# Minibinder design review: Kelch like family member 32

The target is Kelch like family member 32 from Amniota, and the sequence used may be one domain of it. Its site is a mostly helical surface of mixed hydrophobic and polar side chains, against which a 64-residue minibinder lays two helices.

Target sequence: MPSERCLSIQEMLTGQRLCHSESHNDSVLAALNQQRSDGILCDITLIAEEQKFHAHKAVLAACSDYFRAMFSLCMVESGADEVNLHGVTSLGLKQALEFAYTGQILLEPGVIQDVLAAGSHLQLLELLNLCSHYLIQVE

Starting binder: SEERERRVKELEDEYTRDSAEAVNEYLRMFKKLSSVKDKLENIEKFIKKLKKIPKDIVDALKKV

Modelled complex:
Amino acid sequence: MPSERCLSIQEMLTGQRLCHSESHNDSVLAALNQQRSDGILCDITLIAEEQKFHAHKAVLAACSDYFRAMFSLCMVESGADEVNLHGVTSLGLKQALEFAYTGQILLEPGVIQDVLAAGSHLQLLELLNLCSHYLIQVE
Amino acid sequence: SEERERRVKELEDEYTRDSAEAVNEYLRMFKKLSSVKDKLENIEKFIKKLKKIPKDIVDALKKV
């Protein structure tokens, strides 16, 4: 069905239209999250408290300054398939990965310390903002 | 090389300690601050401090 808005001069002269999909970005990330859950097409394994978590380097580097720096530097571990995350609990890492792939996290008193530690270590800045606002709200 | 691997491990241990200390300081200051505005500024300081750490790692690796 055609839009009722007025066309710009550029649109009238060229026939160009910027078309948008409200669902495409979330659908792609959800598919990547399914790959993470199935353990397929993952190119890195994170280890916290002897638990292994499969993931995508591209997703981690996109949302985590820690992983962006790690994968961009010519460090010994830059080509590694496994990364040990000392100082991050398995619960904290699990929650941080869920956030990285969904943009959502359930915060509660029982997990906030673990999530803060994971967010700080991984420099997941938006997660830290959410944690901080949560703490302000619930004091 | 073994020396590079040892130095990388030392840097990762230092990073782990520094990131943990940053959280502890953030929480300590959070408990002392009374206004929402000051607590929000504390968040900005916390994040700014964390952003410096990857640069320090890069600089240290150039010396190895």
């Amino acid at each position: 069905m055609p839009s009722e808005r007025c066309l710009s001069i550029q649109e009238m002269l060229t026939g160009q239209r910027l078309c948008h999909s409200e669902s495409h970005n979330d659908s792609v990330l959800a598919a990547l999250n399914q790959q993470r859950s199935d353990g397929i097409l993952c190119d890195i394994t994170l280890i916290a408290e002897e638990q292994k978590f499969h993931a995508h380097k591209a997703v981690l580097a996109a949302c985590s300054d820690y992983f962006r720096a790690m994968f961009s530097l010519c460090m010994v571990e830059s080509g590694a398939d496994e990364v040990n995350l000392h100082g991050v609990t398995s619960l904290g890492l699990k929650q941080a990965l869920e956030f990285a792939y969904t943009g959502q996290i359930l915060l509660e008193p029982g997990v906030i310390q673990d999530v803060l530690a994971a967010g700080s270590h991984l420099q997941l800045l938006e997660l830290l903002n959410l944690c901080s606002h949560y703490l302000i709200q619930v004091e | 090389s073994e020396e590079r691997e040892r130095r990388v491990k030392e840097l990762e241990d230092e990073y782990t300690r520094d990131s943990a200390e940053a959280v502890n300081e953030y929480l300590r200051m959070f408990k002392k601050l009374s206004s929402v505005k000051d607590k929000l500024e504390n968040i900005e300081k916390f994040i700014k401090k964390l952003k410096k750490i990857p640069k320090d790692i890069v600089d240290a690796l150039k010396k190895v």

All structures and binding effects described here are computed, and none is measured.

At the start, binder helix 1 runs past target Y66, H121 and L116 to L135 and I136. Helix 2 returns from target I136 past S132, L128 and Q123 to L73. Each step makes one mutation in the current lead, the best binder so far, beginning with the starting design.

## Step 1: F46V

Predicted affinity following F46V turns out much lower. Binder F46, in helix 2, rests against target L128, and with valine the binder has no reliable placement. A small, branched side chain probably leaves space that the ring fills, either at the interface or between the binder's helices.

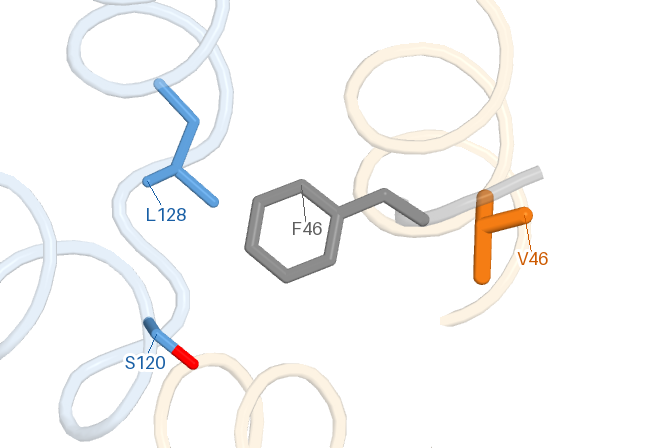
F46V overlaid on the lead's pose, with the old side chain in gray, the new one in orange, and target S120 and L128 in blue. Only one of the repeated predictions is pictured each time, with dashes for its possible hydrogen bonds; a bond that most other predictions lack is treated as absent in the text.

## Step 2: R4V

The R4V mutant looks like a large setback for predicted binding. Binder R4, early in helix 1, makes no lasting contact with the target, yet the valine variant yields no convincing complex. The contacts do not explain this loss.

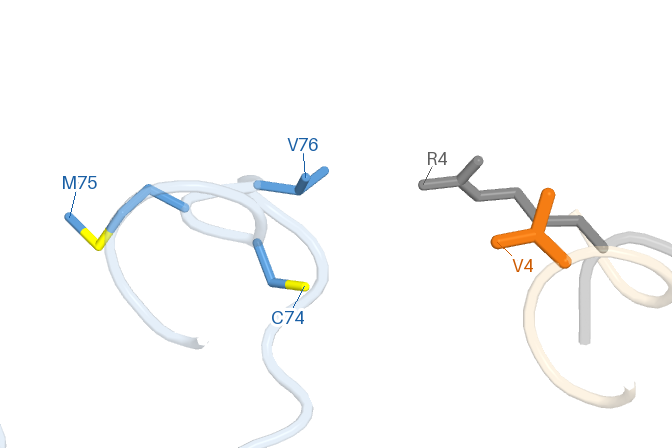
R4V with target C74, M75 and V76.

## Step 3: F30I

As far as modelled binding goes, F30I is strongly detrimental. Binder F30, in helix 1, covers target L135 and I136, whereas isoleucine leaves the binding mode uncertain. Both side chains are hydrophobic, which suggests that the ring's size or flat shape matters here.

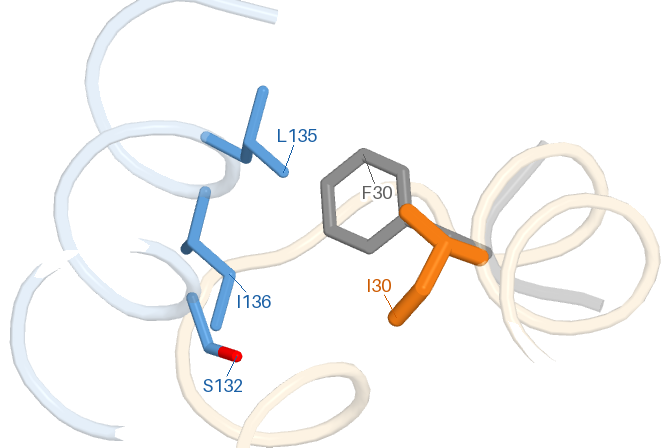
F30I overlaid on the lead's pose, beside target S132, L135 and I136.

## Step 4: K39E

With K39E, the binder is predicted to hold the target far more loosely. Binder K39, in helix 2, lies against target I136 and forms a salt bridge with target E139. The glutamate variant finds no dependable fit, plausibly because charge reversal turns that attraction into repulsion.

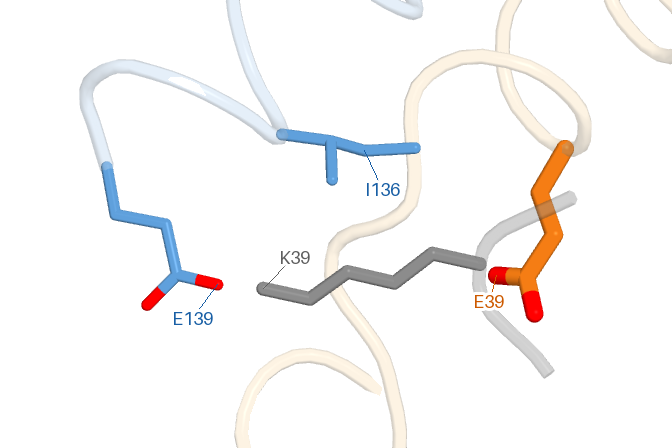
K39E overlaid on the lead's pose, beside target I136 and E139.

## Step 5: F30L

The F30L mutation severely compromises predicted affinity. The ring's packing against target L135 and I136 gives way to a poorly defined complex. Leucine suits helices better than isoleucine, so their shared result points more to the missing ring than to helix stability.

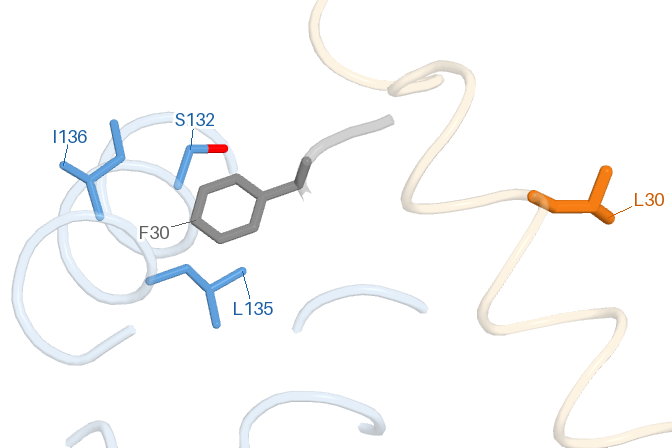
F30L overlaid on the lead's pose, beside target S132, L135 and I136.

## Step 6: K39R

The modelled interaction is essentially unaffected by K39R. Arginine hydrogen-bonds to the backbone of target E139, replacing lysine's salt bridge and its contact with target I136. Binder S19 also loses its backbone hydrogen bond to target S120. The salt bridge itself seems dispensable, at least while the charge stays positive. The starting design remains the current lead.

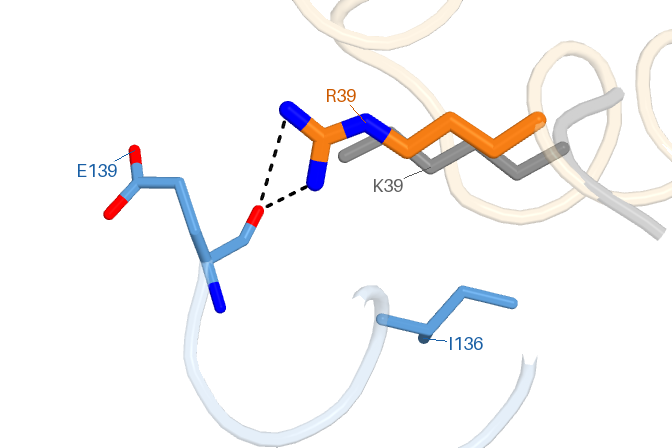
K39R with target I136 and E139.

## Step 7: I43F

Computed affinity following I43F turns out much higher. In binder helix 2, isoleucine meets only target S132, while phenylalanine spans target L128, N129 and S132. The broader coverage of this target helix probably outweighs the loss of a hydrogen bond from binder Y26 to target S132. I43F is carried forward in the current lead.

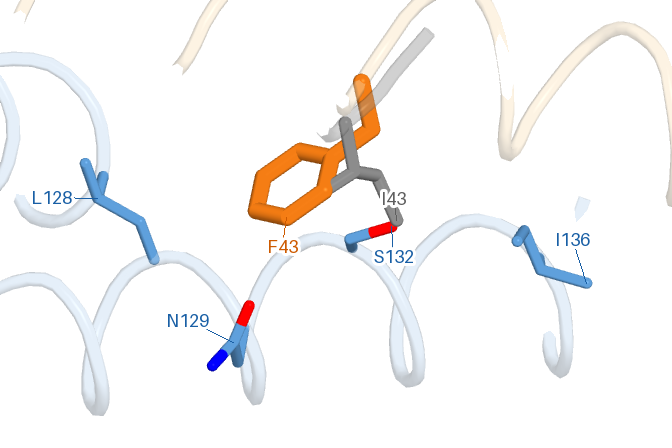
I43F with target L128, N129, S132 and I136.

## Step 8: L40H

In the predictions, the L40H mutant looks like a wash. Histidine leans on target I136 from helix 2 just as leucine does, so the position appears to tolerate some polarity. Elsewhere, binder R4 gains packing and a salt bridge with target E77, with no net benefit. The current lead keeps L40.

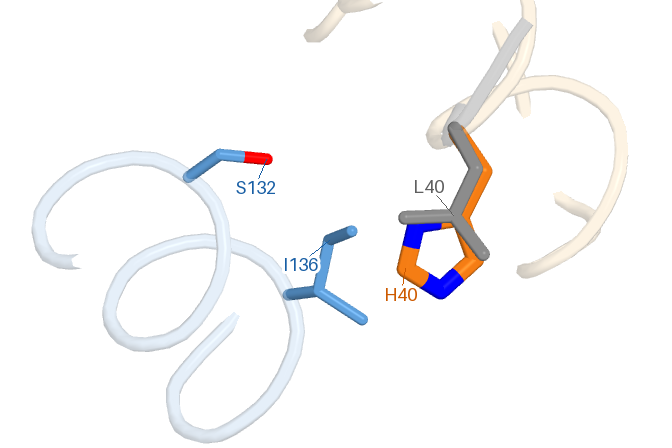
L40H with target S132 and I136.

## Step 9: F43R

For predicted binding, F43R is highly detrimental. Arginine retains the contact with target S132 but gives up target L128 and N129. Its flexible, charged side chain is apparently a poor substitute for a flat nonpolar face, despite its length.

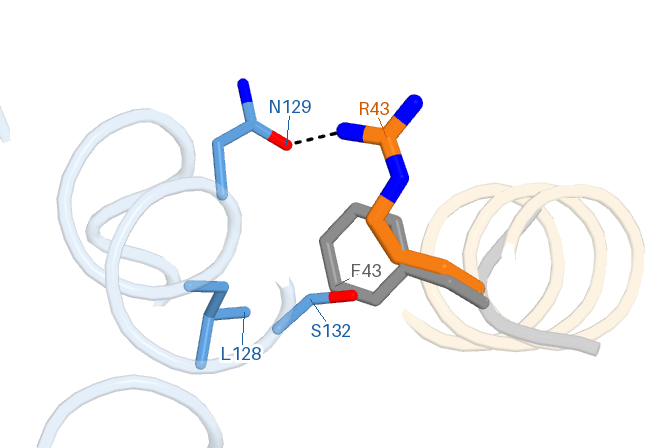
F43R with target L128, N129 and S132.

## Step 10: F43D

The F43D binder is expected to bind far more loosely. Without the ring across target L128, N129 and S132, no credible bound arrangement emerges. Aspartate is short and costly to strip of water, and both traits likely count against it here.

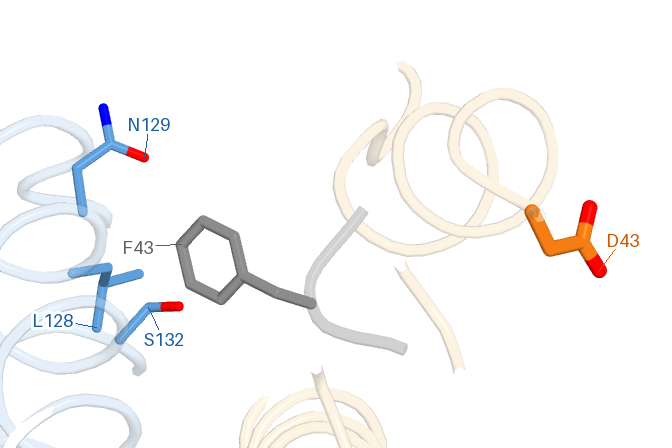
F43D overlaid on the lead's pose, beside target L128, N129 and S132.

## Step 11: L50V

The L50V mutation spares predicted affinity. Valine keeps this helix 2 position against target S120 and preserves the hydrogen bond to target Q123, which comes from the binder's backbone and so need not depend on leucine. It also touches target L128. Elsewhere, binder L27 picks up target Q113 while binder V58 lets go of target L73. These shifts seem to balance, and L50 stays.

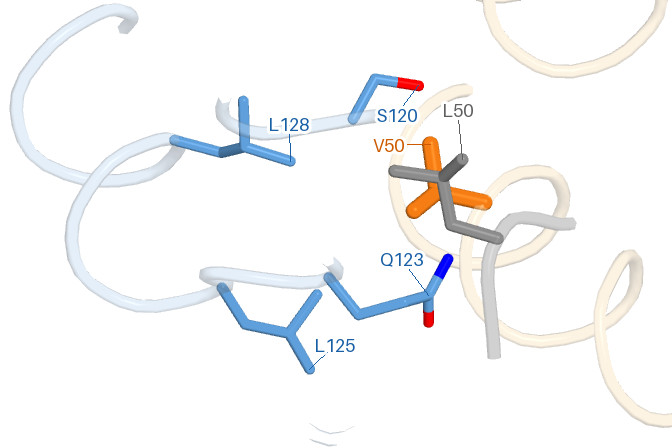
L50V with target S120, Q123, L125 and L128.

## Step 12: F30L on the I43F background

The computed interaction suffers badly when F30L is added to I43F. In the current lead, binder F30 contacts target L135, I136 and E139, and leucine again leaves the complex unresolved. The ring at binder position 43 evidently does not make up for losing this one.

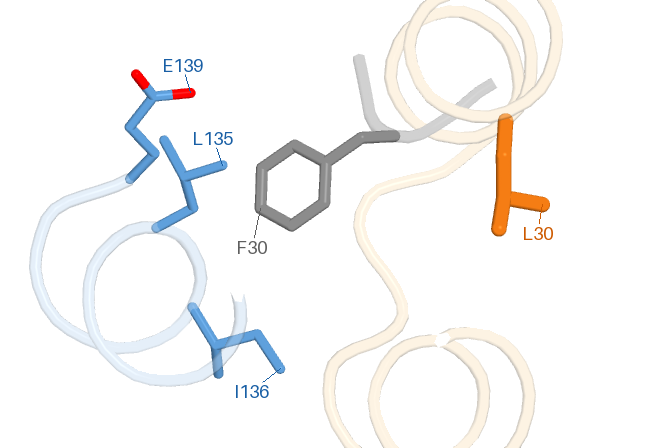
F30L overlaid on the lead's pose, beside target L135, I136 and E139.

## Step 13: F43T

Predicted affinity following F43T turns out lower. Threonine touches and hydrogen-bonds to target S132 but loses target L128 and N129. Binder R4 meanwhile gains packing and a salt bridge with target E77. These new contacts may explain why the loss is milder than with arginine or aspartate.

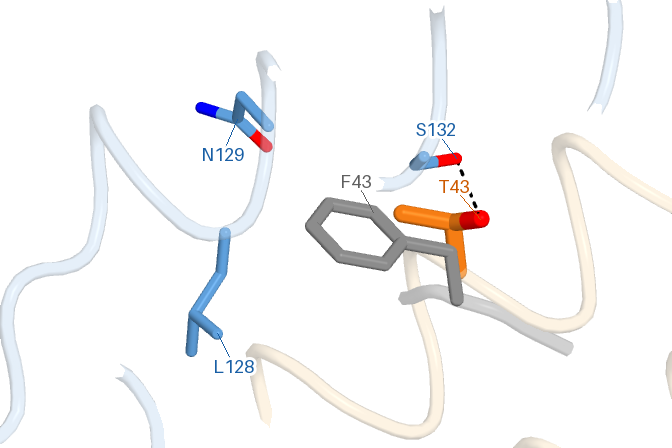
F43T with target L128, N129 and S132.

## Step 14: L40P

The L40P mutant looks like a long step backward in modelled binding. Leucine sits against target I136, but the proline variant has no well-defined position on the target. Since histidine is tolerated, the likely cause is the backbone: proline lacks the amide hydrogen used in helical bonding and may distort helix 2.

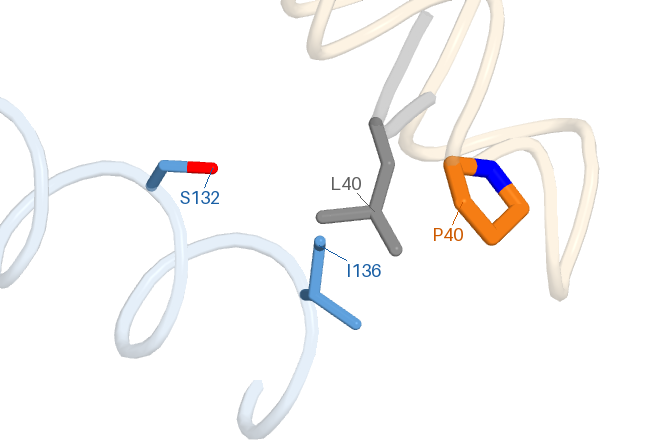
L40P overlaid on the lead's pose, beside target S132 and I136.

## Step 15: F43N

As far as computed binding goes, F43N is very damaging. Packing across target L128, N129 and S132 is replaced by an uncertain binding mode. Asparagine is neutral yet fares like aspartate, which suggests that charge alone does not account for the losses at this position.

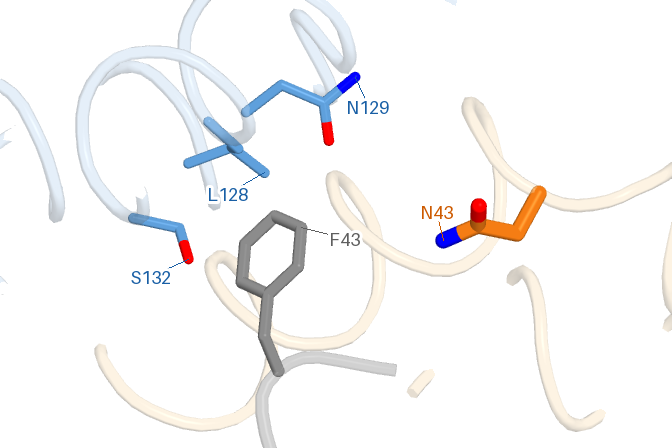
F43N overlaid on the lead's pose, beside target L128, N129 and S132.

## Step 16: P54L

With P54L, the binder is predicted to bind far more tightly. Proline in helix 2 touches only target Q123, while leucine keeps that contact and extends to target D65 and Y66. Farther along, binder L61 now meets target M70, and binder K62 meets target L73. Added nonpolar surface and a more regular helix may both contribute. The current lead becomes I43F+P54L.

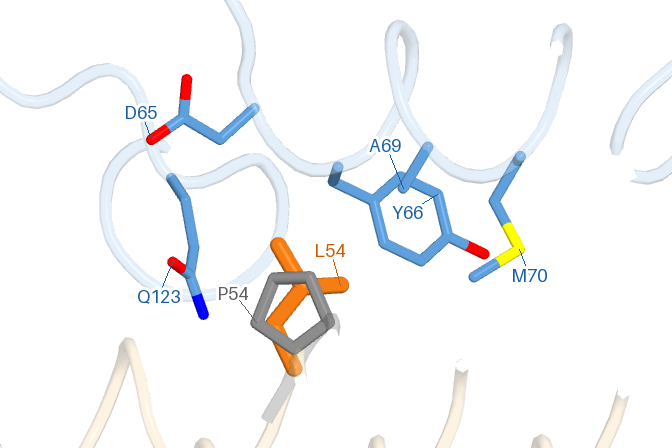
P54L with target D65, Y66, A69, M70 and Q123.

## Step 17: F46H

The F46H mutation sharply compromises modelled affinity. Binder F46 only grazes target L116, S120 and L128 in the current lead, yet the histidine variant cannot be placed with any certainty. Such light contacts hardly explain the loss. Taken with F46V, it suggests that a large nonpolar side chain here supports the binder's own packing.

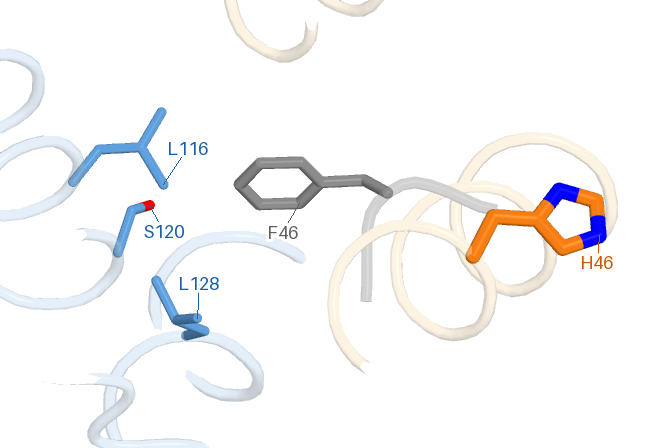
F46H overlaid on the lead's pose, beside target L116, S120 and L128.

## Step 18: K51N

The predicted interaction is largely unaffected by K51N. Lysine in helix 2 just brushes target Q123 and L125. Asparagine brushes only Q123, while binder I47 gains contact with target L125. The position seems peripheral, and the mutation is not carried forward.

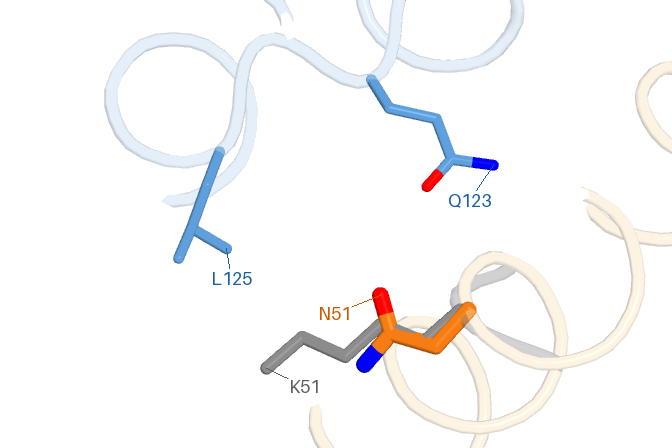
K51N with target Q123 and L125.

## I43F+P54L and what the target wants

The best design overall is I43F+P54L, which has a confidently modelled interface and is predicted to bind far better than the start.

Final binder: SEERERRVKELEDEYTRDSAEAVNEYLRMFKKLSSVKDKLENFEKFIKKLKKILKDIVDALKKV

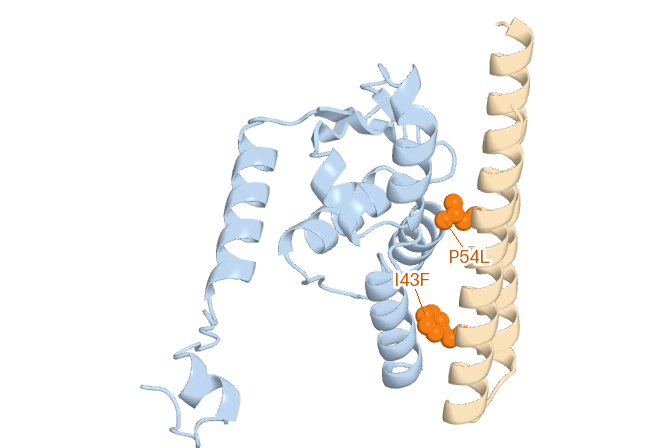
The whole final complex, with the target in pale blue, the binder in pale orange and the I43F+P54L side chains as orange spheres.

The predictions favor phenylalanine at binder position 43, across target L128, N129 and S132, and leucine at 54, against target D65, Y66 and Q123. They also favor keeping binder F30 over target L135 and I136, and binder F46 despite its light contact. Binder position 39 accepts either lysine or arginine, while histidine at 40, valine at 50 and asparagine at 51 make little difference.

The modelled interface also includes hydrogen bonds from binder E12 to target Y66 and from binder Y15 to target H121 and Q123. Binder V23, Y26 and L27 gather around target L116, and binder V58, L61 and K62 around target L73. These positions are not varied, so their preferences remain open.

The predictions argue against polar or charged residues at binder position 43, leucine or isoleucine at 30, valine or histidine at 46, glutamate at 39, and proline at 40 or 54. They also disfavor R4V, a reminder that a residue without steady target contact is not necessarily free to change.